Our target is a DUF5339 domain-containing protein from a Gammaproteobacteria bacterium, possibly just one domain of it.

Target sequence: MKIESKRLSRALATVASVLLLGTGTIHAVDCGTAYETCLDAIEQMYTNCIDDIKALNQLIKAAAQNYTATVANIPADDPERTIKIEKAKIRMQQKIAGYQAQIDALTHTCGSQYKTDMQECVDDFESCTDP

Starting design, a 90-residue minibinder: MTPEEIFREVAEAAGFEVRLLAKEPSPRDPSKTAYEFSVTVPDDSLETLAKIQEVNAEAFARLAPAGWYLLMRPPQGGNPPTVSVRLEER

Every structure and outcome here is a model's prediction, and none is a laboratory measurement.

The binder meets a largely helical surface with its second helix, its third strand and nearby loops. On the helix, L46, L49 and A50 gather around the target's Y46, while F60 rests against the target's Y35 and E36. On the strand, Y69 and L71 cover the target's F125, and R73 pairs with the target's D123 and E126. Each variant changes the working design, the best one so far, and is compared with it.

## Variant 1: N56Y+L71E

On the binder's helix, N56 only grazes the target's Y35, L39 and M118. On the strand, L71 lies against the target's Y35, V122 and F125. With both replaced, computed binding goes down sharply, and the model finds no convincing pose. Burying a glutamate in that greasy patch is probably costly, though the bulky tyrosine may also crowd the interface.

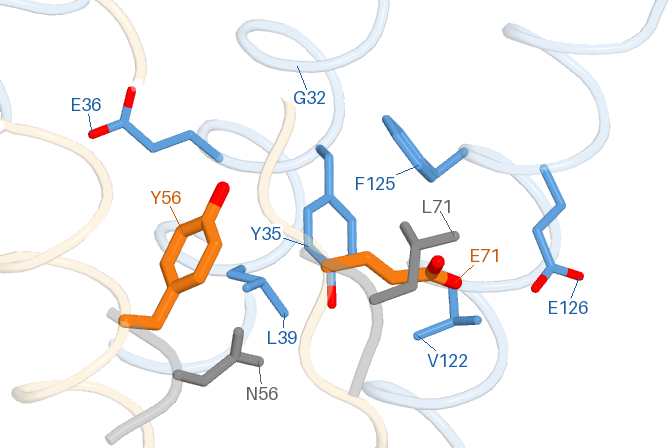
L71E and N56Y near the target's Y35, L39, V122 and F125, with old side chains gray, new ones orange and target residues blue. Throughout, dashed lines are the polar contacts of just the one model drawn; a bond that most other predictions lack is treated as absent in the text.

## Variant 2: Q53H

Q53, on the same helix, brushes the target's L39, E43, Y114 and M118. Histidine here is predicted to be harmless, with no clear benefit. Its ring contacts the target's I42, E43 and Y114, and the residue hydrogen-bonds to Y114, while the binder's R28 loses the target's E126. More local contact need not make a better design, and we keep glutamine.

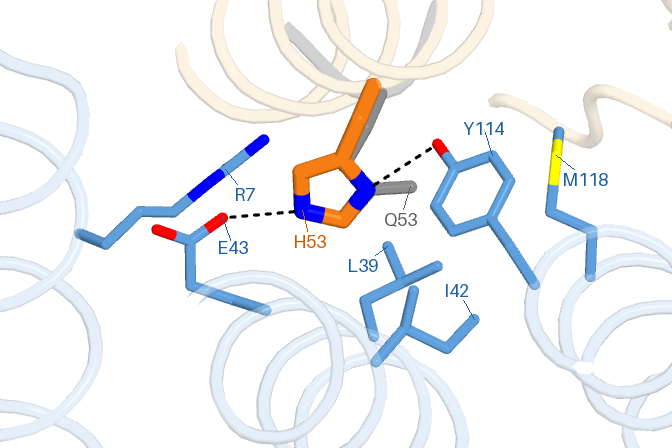
Q53H beside the target's I42, E43 and Y114.

## Variant 3: R28K+L49R

The binder's R28 reaches from a loop to the target's E126, and its helical L49 sits against the target's Y46 and Y114. This variant is much less likely to bind, by the model, and has no reliable pose. Lysine preserves the loop's charge, so I suspect the arginine pushed between two aromatic rings, but neither replacement is tested alone.

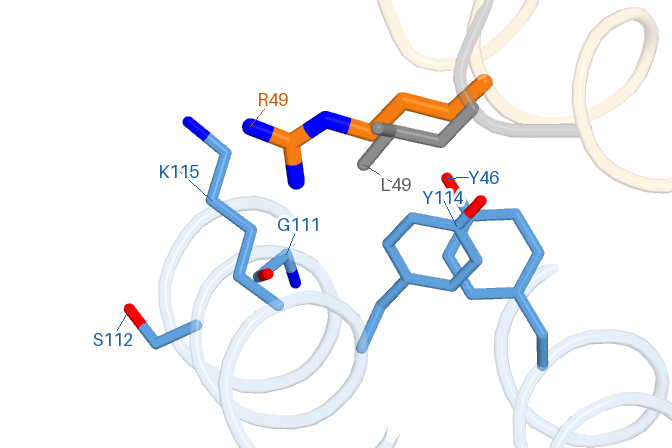
L49R near the target's Y46, Y114 and K115.

## Variant 4: P74A+R86H

P74, just past the binder's third strand, touches the target's K115, M118 and Q119. R86, on the fourth strand, skims the target's E126. Computed binding goes down. Alanine keeps K115 and M118 but loses Q119, and histidine finds no lasting partner. The cost could come from a looser loop or from less positive charge near an acidic patch.

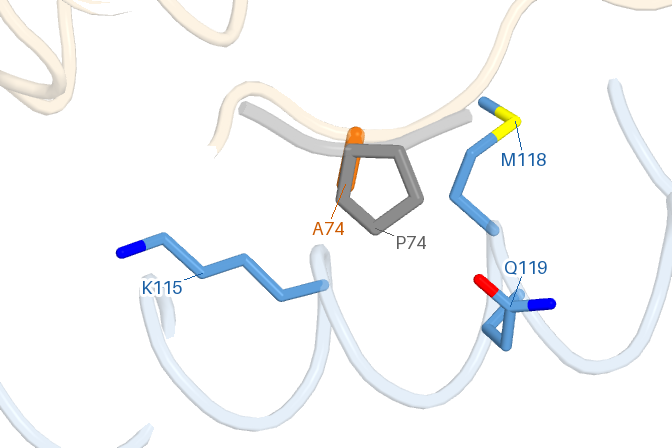
P74A facing the target's K115, M118 and Q119.

## Variant 5: L46Y+L71F

The binder's L46 nestles among the target's Y46, I50, T107 and C110, while L71 covers the target's Y35, V122 and F125. Making both aromatic is predicted to be very harmful, and no trustworthy pose emerges. Both sites remain largely hydrophobic, which suggests that at least one cannot accommodate a ring.

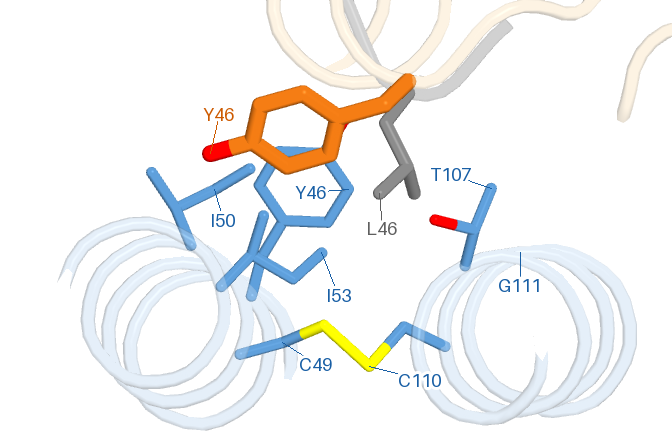
L46Y laid onto the earlier pose, among the target's Y46, I50, T107 and C110.

## Variant 6: Y69K

Y69, on the binder's third strand, lies over the target's G32 and F125. With this single replacement, computed binding goes down steeply and the model cannot place the binder with confidence. Glycine leaves a shallow surface that a flat ring can cover, and a flexible, charged lysine is probably a poor substitute.

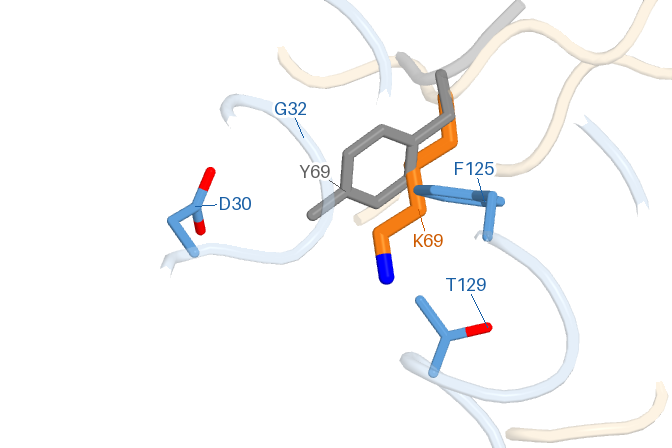
Y69K laid onto the earlier pose, near the target's G32 and F125.

## Variant 7: L70V

Next door, the binder's L70 makes a backbone hydrogen bond with the target's Y35. Valine leaves computed binding about level. The bond survives, as we might expect when the main chain does the work and the new residue suits a strand. The working design keeps leucine.

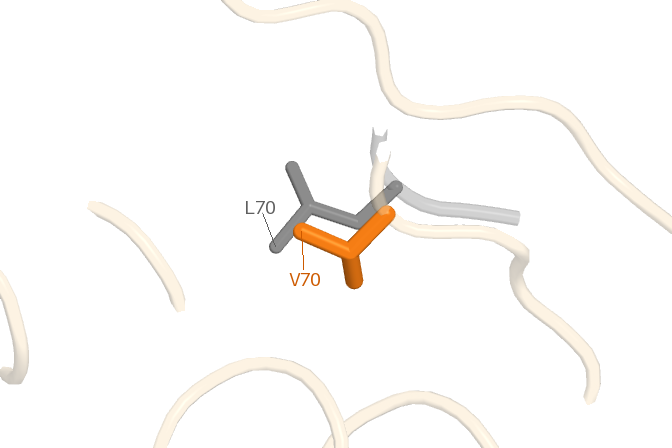
L70V, with no target residue close enough to be drawn.

## Variant 8: L46I+L49A

Back on the helix, L46 touches the target's Y46, I50, T107 and C110, and L49 touches the target's Y46 and Y114. The pair of replacements is predicted to be harmful. Alanine still reaches both tyrosines, but isoleucine retains only the target's Y46 and loses the backbone hydrogen bond to it. Leucine's shape may fit better, although the smaller alanine could share the blame.

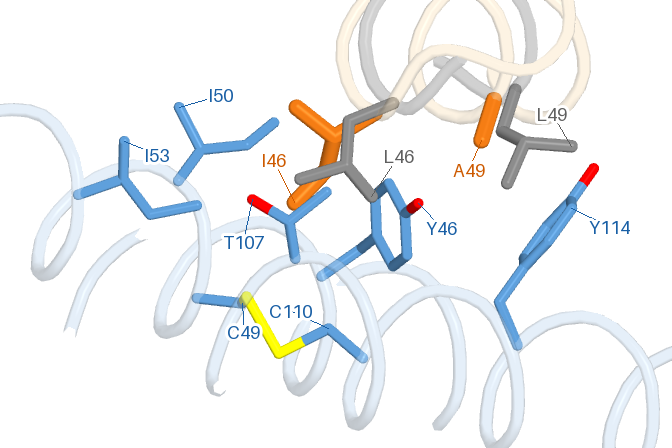
L46I and L49A near the target's Y46, I50, T107, C110 and Y114.

## Variant 9: N56F+M72E

The binder's helical N56 and its strand residue M72 both lightly touch the target's Y35 and M118, with N56 also near the target's L39 and M72 near its V122. By the model, this variant is far less likely to bind, and no dependable pose appears. As in variant 1, a ring at 56 arrives with a glutamate near hydrophobic surface, so crowding and buried charge remain tangled.

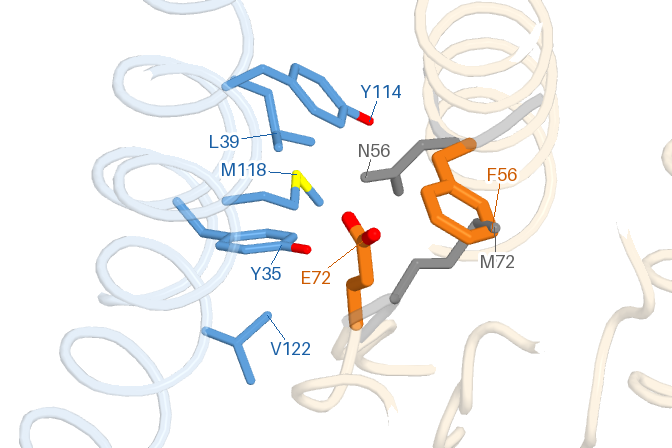
M72E and N56F laid onto the earlier pose, near the target's Y35, L39, M118 and V122.

## Variant 10: A64K+L87I

A64 is late in the binder's second helix, and L87 is on its fourth strand. Neither has a stable contact with the target. Computed binding goes up, and both replacements enter the working design. K64 forms a salt bridge with the target's E36, while I87 stays out of contact. Elsewhere, the binder's F60 gains the target's L39, and Q76 hydrogen-bonds to the target's Q119. The new charge pair is the likeliest explanation, though it is not isolated.

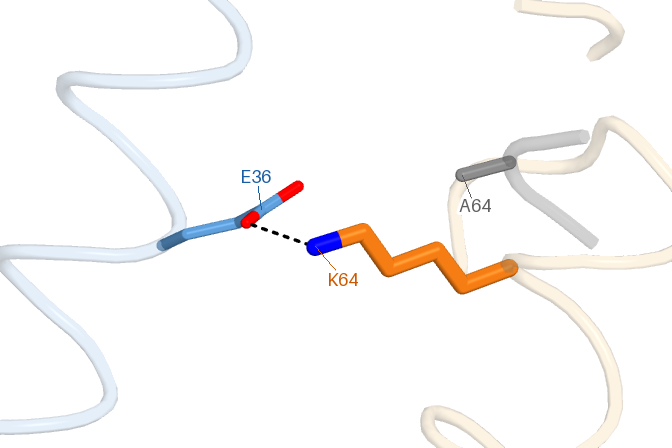
A64K beside the target's E36.

## Variant 11: A50S+F60Y

Each of these helix replacements adds a hydroxyl. A50 touches the target's Y46 and shares a backbone hydrogen bond with it, while F60 lies against the target's Y35, E36 and L39. Together they are predicted to be helpful, and we carry both forward. The old contacts remain, S50 adds a hydrogen bond to the target's Y46, and Y60 adds one to its E36. The binder's I52 also settles against the target's M118. Adding polar bonds without sacrificing packing plausibly explains the gain.

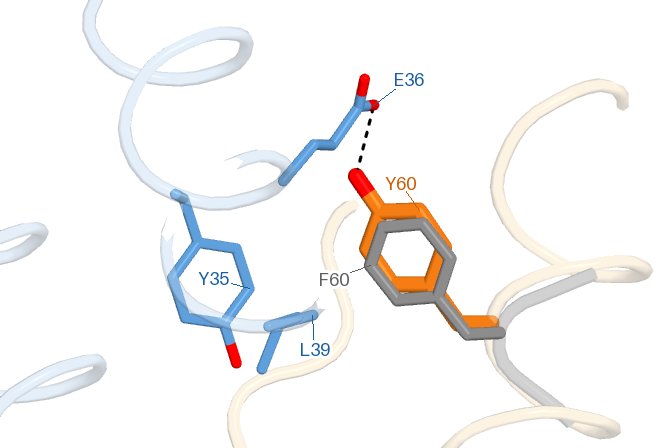
F60Y against the target's Y35, E36 and L39.

## Variant 12: Y60F+K64A

Here we restore two starting residues, removing the binder's hydrogen bond from Y60 and salt bridge from K64, both to the target's E36. Computed binding goes down a long way. F60 holds only the target's Y35, and A64 has no steady partner. Farther along the helix, I52 loses the target's M118. S50 and I87 are still present, so gripping E36 appears to matter, perhaps by steadying the whole helix.

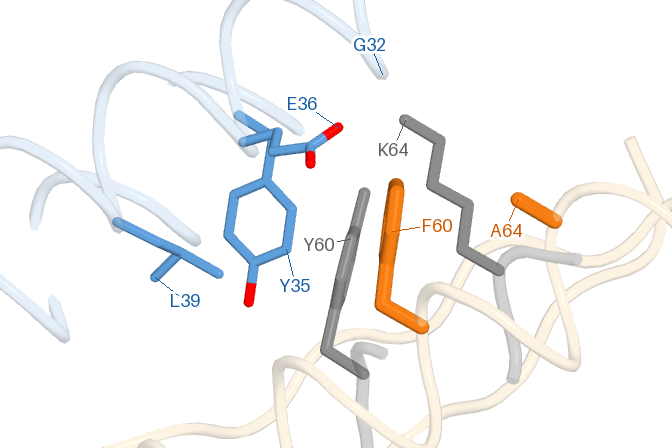
Y60F and K64A near the target's Y35, E36 and L39.

## Variant 13: R28F+K64N

In the working design, the binder's R28 now hydrogen-bonds to the target's T129, and K64 pairs with the target's E36. Replacing both is predicted to be strongly harmful. Phenylalanine lies against the target's E126 and D130, and asparagine hardly reaches E36. Removing two positive charges opposite acidic residues probably hurts, though we cannot divide the cost.

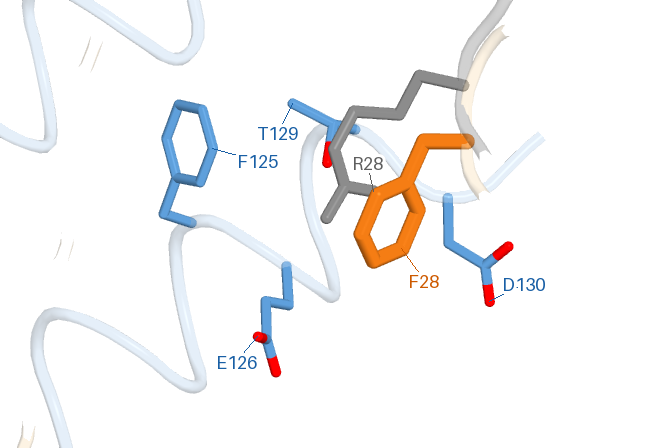
R28F near the target's E126, T129 and D130.

## Variant 14: N56S+R73L

The binder's N56 skims the target's L39 and M118. On the strand, R73 leans on the target's V122 and forms salt bridges with its D123 and E126. The result is much less likely to bind, by the model. Leucine keeps V122 but cannot pair with either acid, and serine makes no persistent contact. The lost salt bridges are the natural suspect, with a contribution from serine still possible.

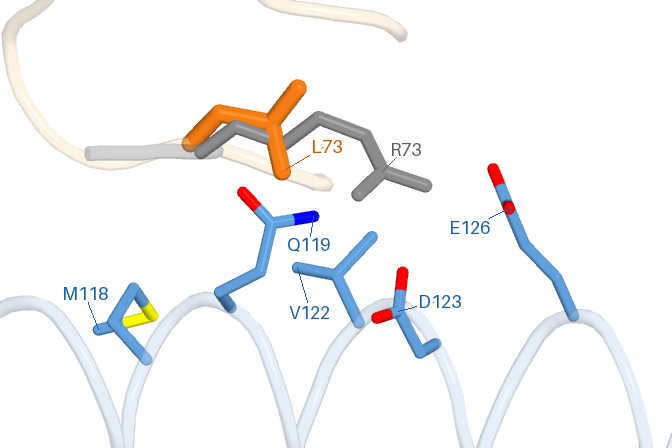
R73L facing the target's V122, D123 and E126.

## Variant 15: I52V+K64A

On the binder's helix, I52 rests on the target's M118, and K64 holds the target's E36. With both shortened, computed binding goes down. Valine only brushes the target's Y114 and M118, and alanine loses E36. Each variant that removes K64 has fared worse in prediction, which supports a role for its charge, although each carries a second replacement.

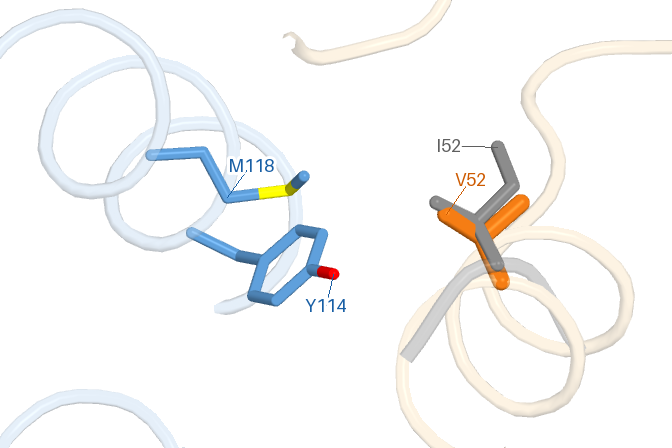
I52V near the target's Y114 and M118.

## Variant 16: I52Y+Q53E

These neighbors sit mid-helix, I52 against the target's M118 and Q53 now hydrogen-bonded to the target's Y114. The change is predicted to be severely harmful, and the binder adopts a different pose. Its Y52 meets the target's I50, and its E53 meets the target's K54. The ring may be too large for the original site, or the new acid may be repelled by the target's E43.

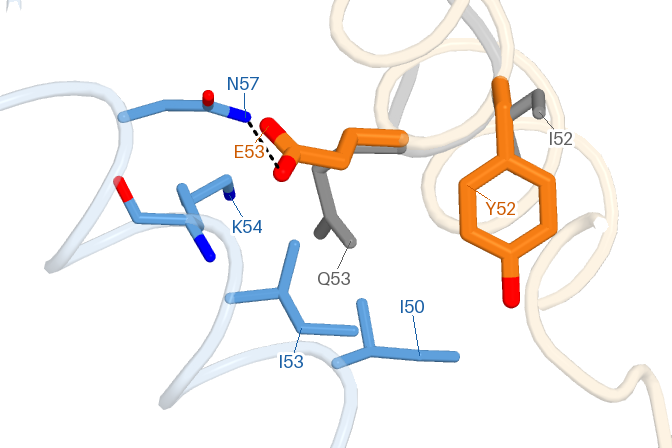
Q53E and I52Y, with the old binder laid onto the new pose, near the target's I50 and K54.

## Variant 17: A57K

A57, also on the binder's second helix, has no consistent contact with the target. With lysine there, the design is more likely to bind, by the model, and this becomes the working design. K57 forms a salt bridge with the target's E43, and the binder's Q53 gains a hydrogen bond to the same acid. This replacement comes alone, so it earns the credit, probably by reaching a charge that alanine cannot.

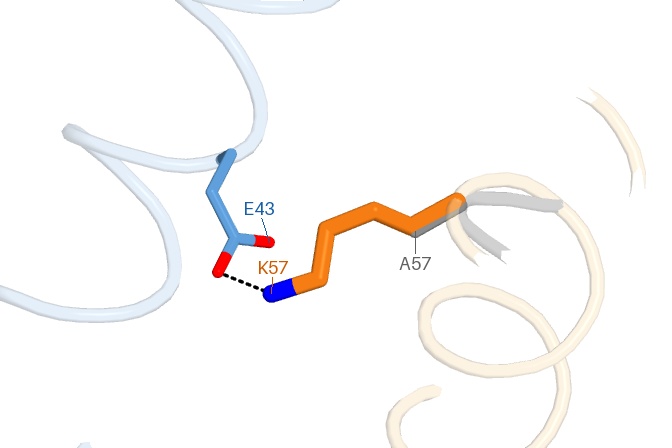
A57K beside the target's E43.

## Variant 18: N56D+P65K

The binder's N56 still grazes the target's L39 and M118, while P65, at the helix's end, has no regular partner. Computed binding is essentially unchanged, and we keep neither replacement. Aspartate makes the same faint contacts, and lysine finds nothing to hold. The binder's S50 loses its hydrogen bonds to the target's Y46, while L49 and Q53 gain contact with that ring, perhaps compensating.

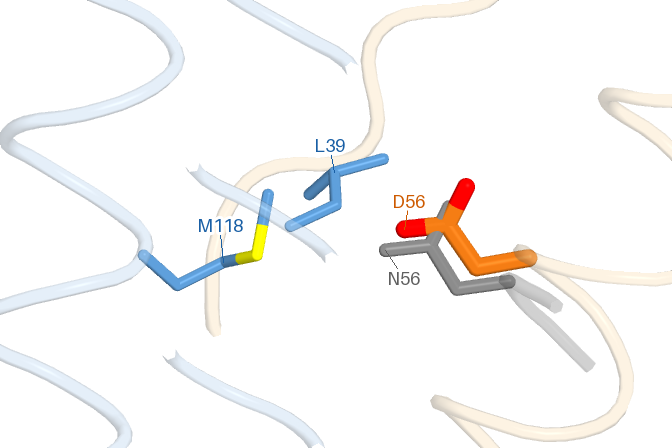
N56D near the target's L39 and M118.

## What this target wants

The best design is variant 17, carrying A50S+A57K+F60Y+K64A's reverse, A64K, together with L87I. Its modelled interface is confident, and its computed binding is far above that of the start.

Final design: MTPEEIFREVAEAAGFEVRLLAKEPSPRDPSKTAYEFSVTVPDDSLETLSKIQEVNKEAYARLKPAGWYLLMRPPQGGNPPTVSVRIEER

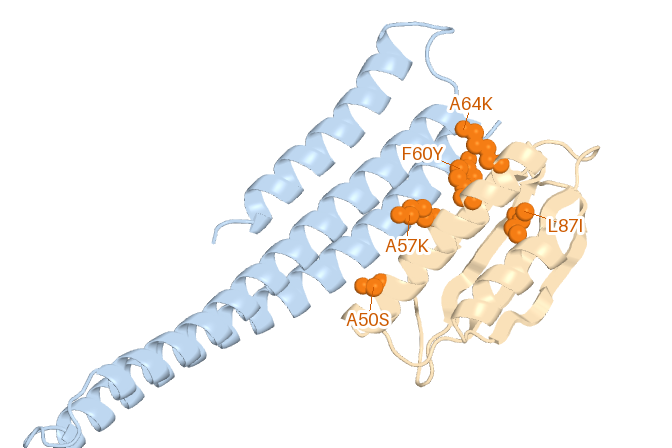
The whole final complex, with the target pale blue, the binder pale orange and side chains that differ from the start as orange spheres.

The predictions favor a closely fitted hydrophobic center. On the binder, that means leucines at 46 and 49 around the target's Y46 and Y114, isoleucine at 52 against its M118, and tyrosine at 69 with leucine at 71 over its F125. Proline at 74 covers the target's K115, M118 and Q119.

Around that center, they favor positive charges and hydrogen-bond donors facing the target's acids: the binder's K57 and Q53 toward E43, Y60 and K64 toward E36, and R73 toward D123 and E126. The binder's S50 offers a small hydroxyl to the target's Y46. Histidine at binder position 53, valine at 70 and aspartate at 56 appear tolerated.

The predictions argue against putting charges into the hydrophobic patches, swapping rings in at binder positions 46, 52, 56 or 71, and removing the outer salt bridges. Most of those warnings come from paired replacements. The clearest single lessons from the model are to keep the tyrosine at 69 and to give position 57 a lysine.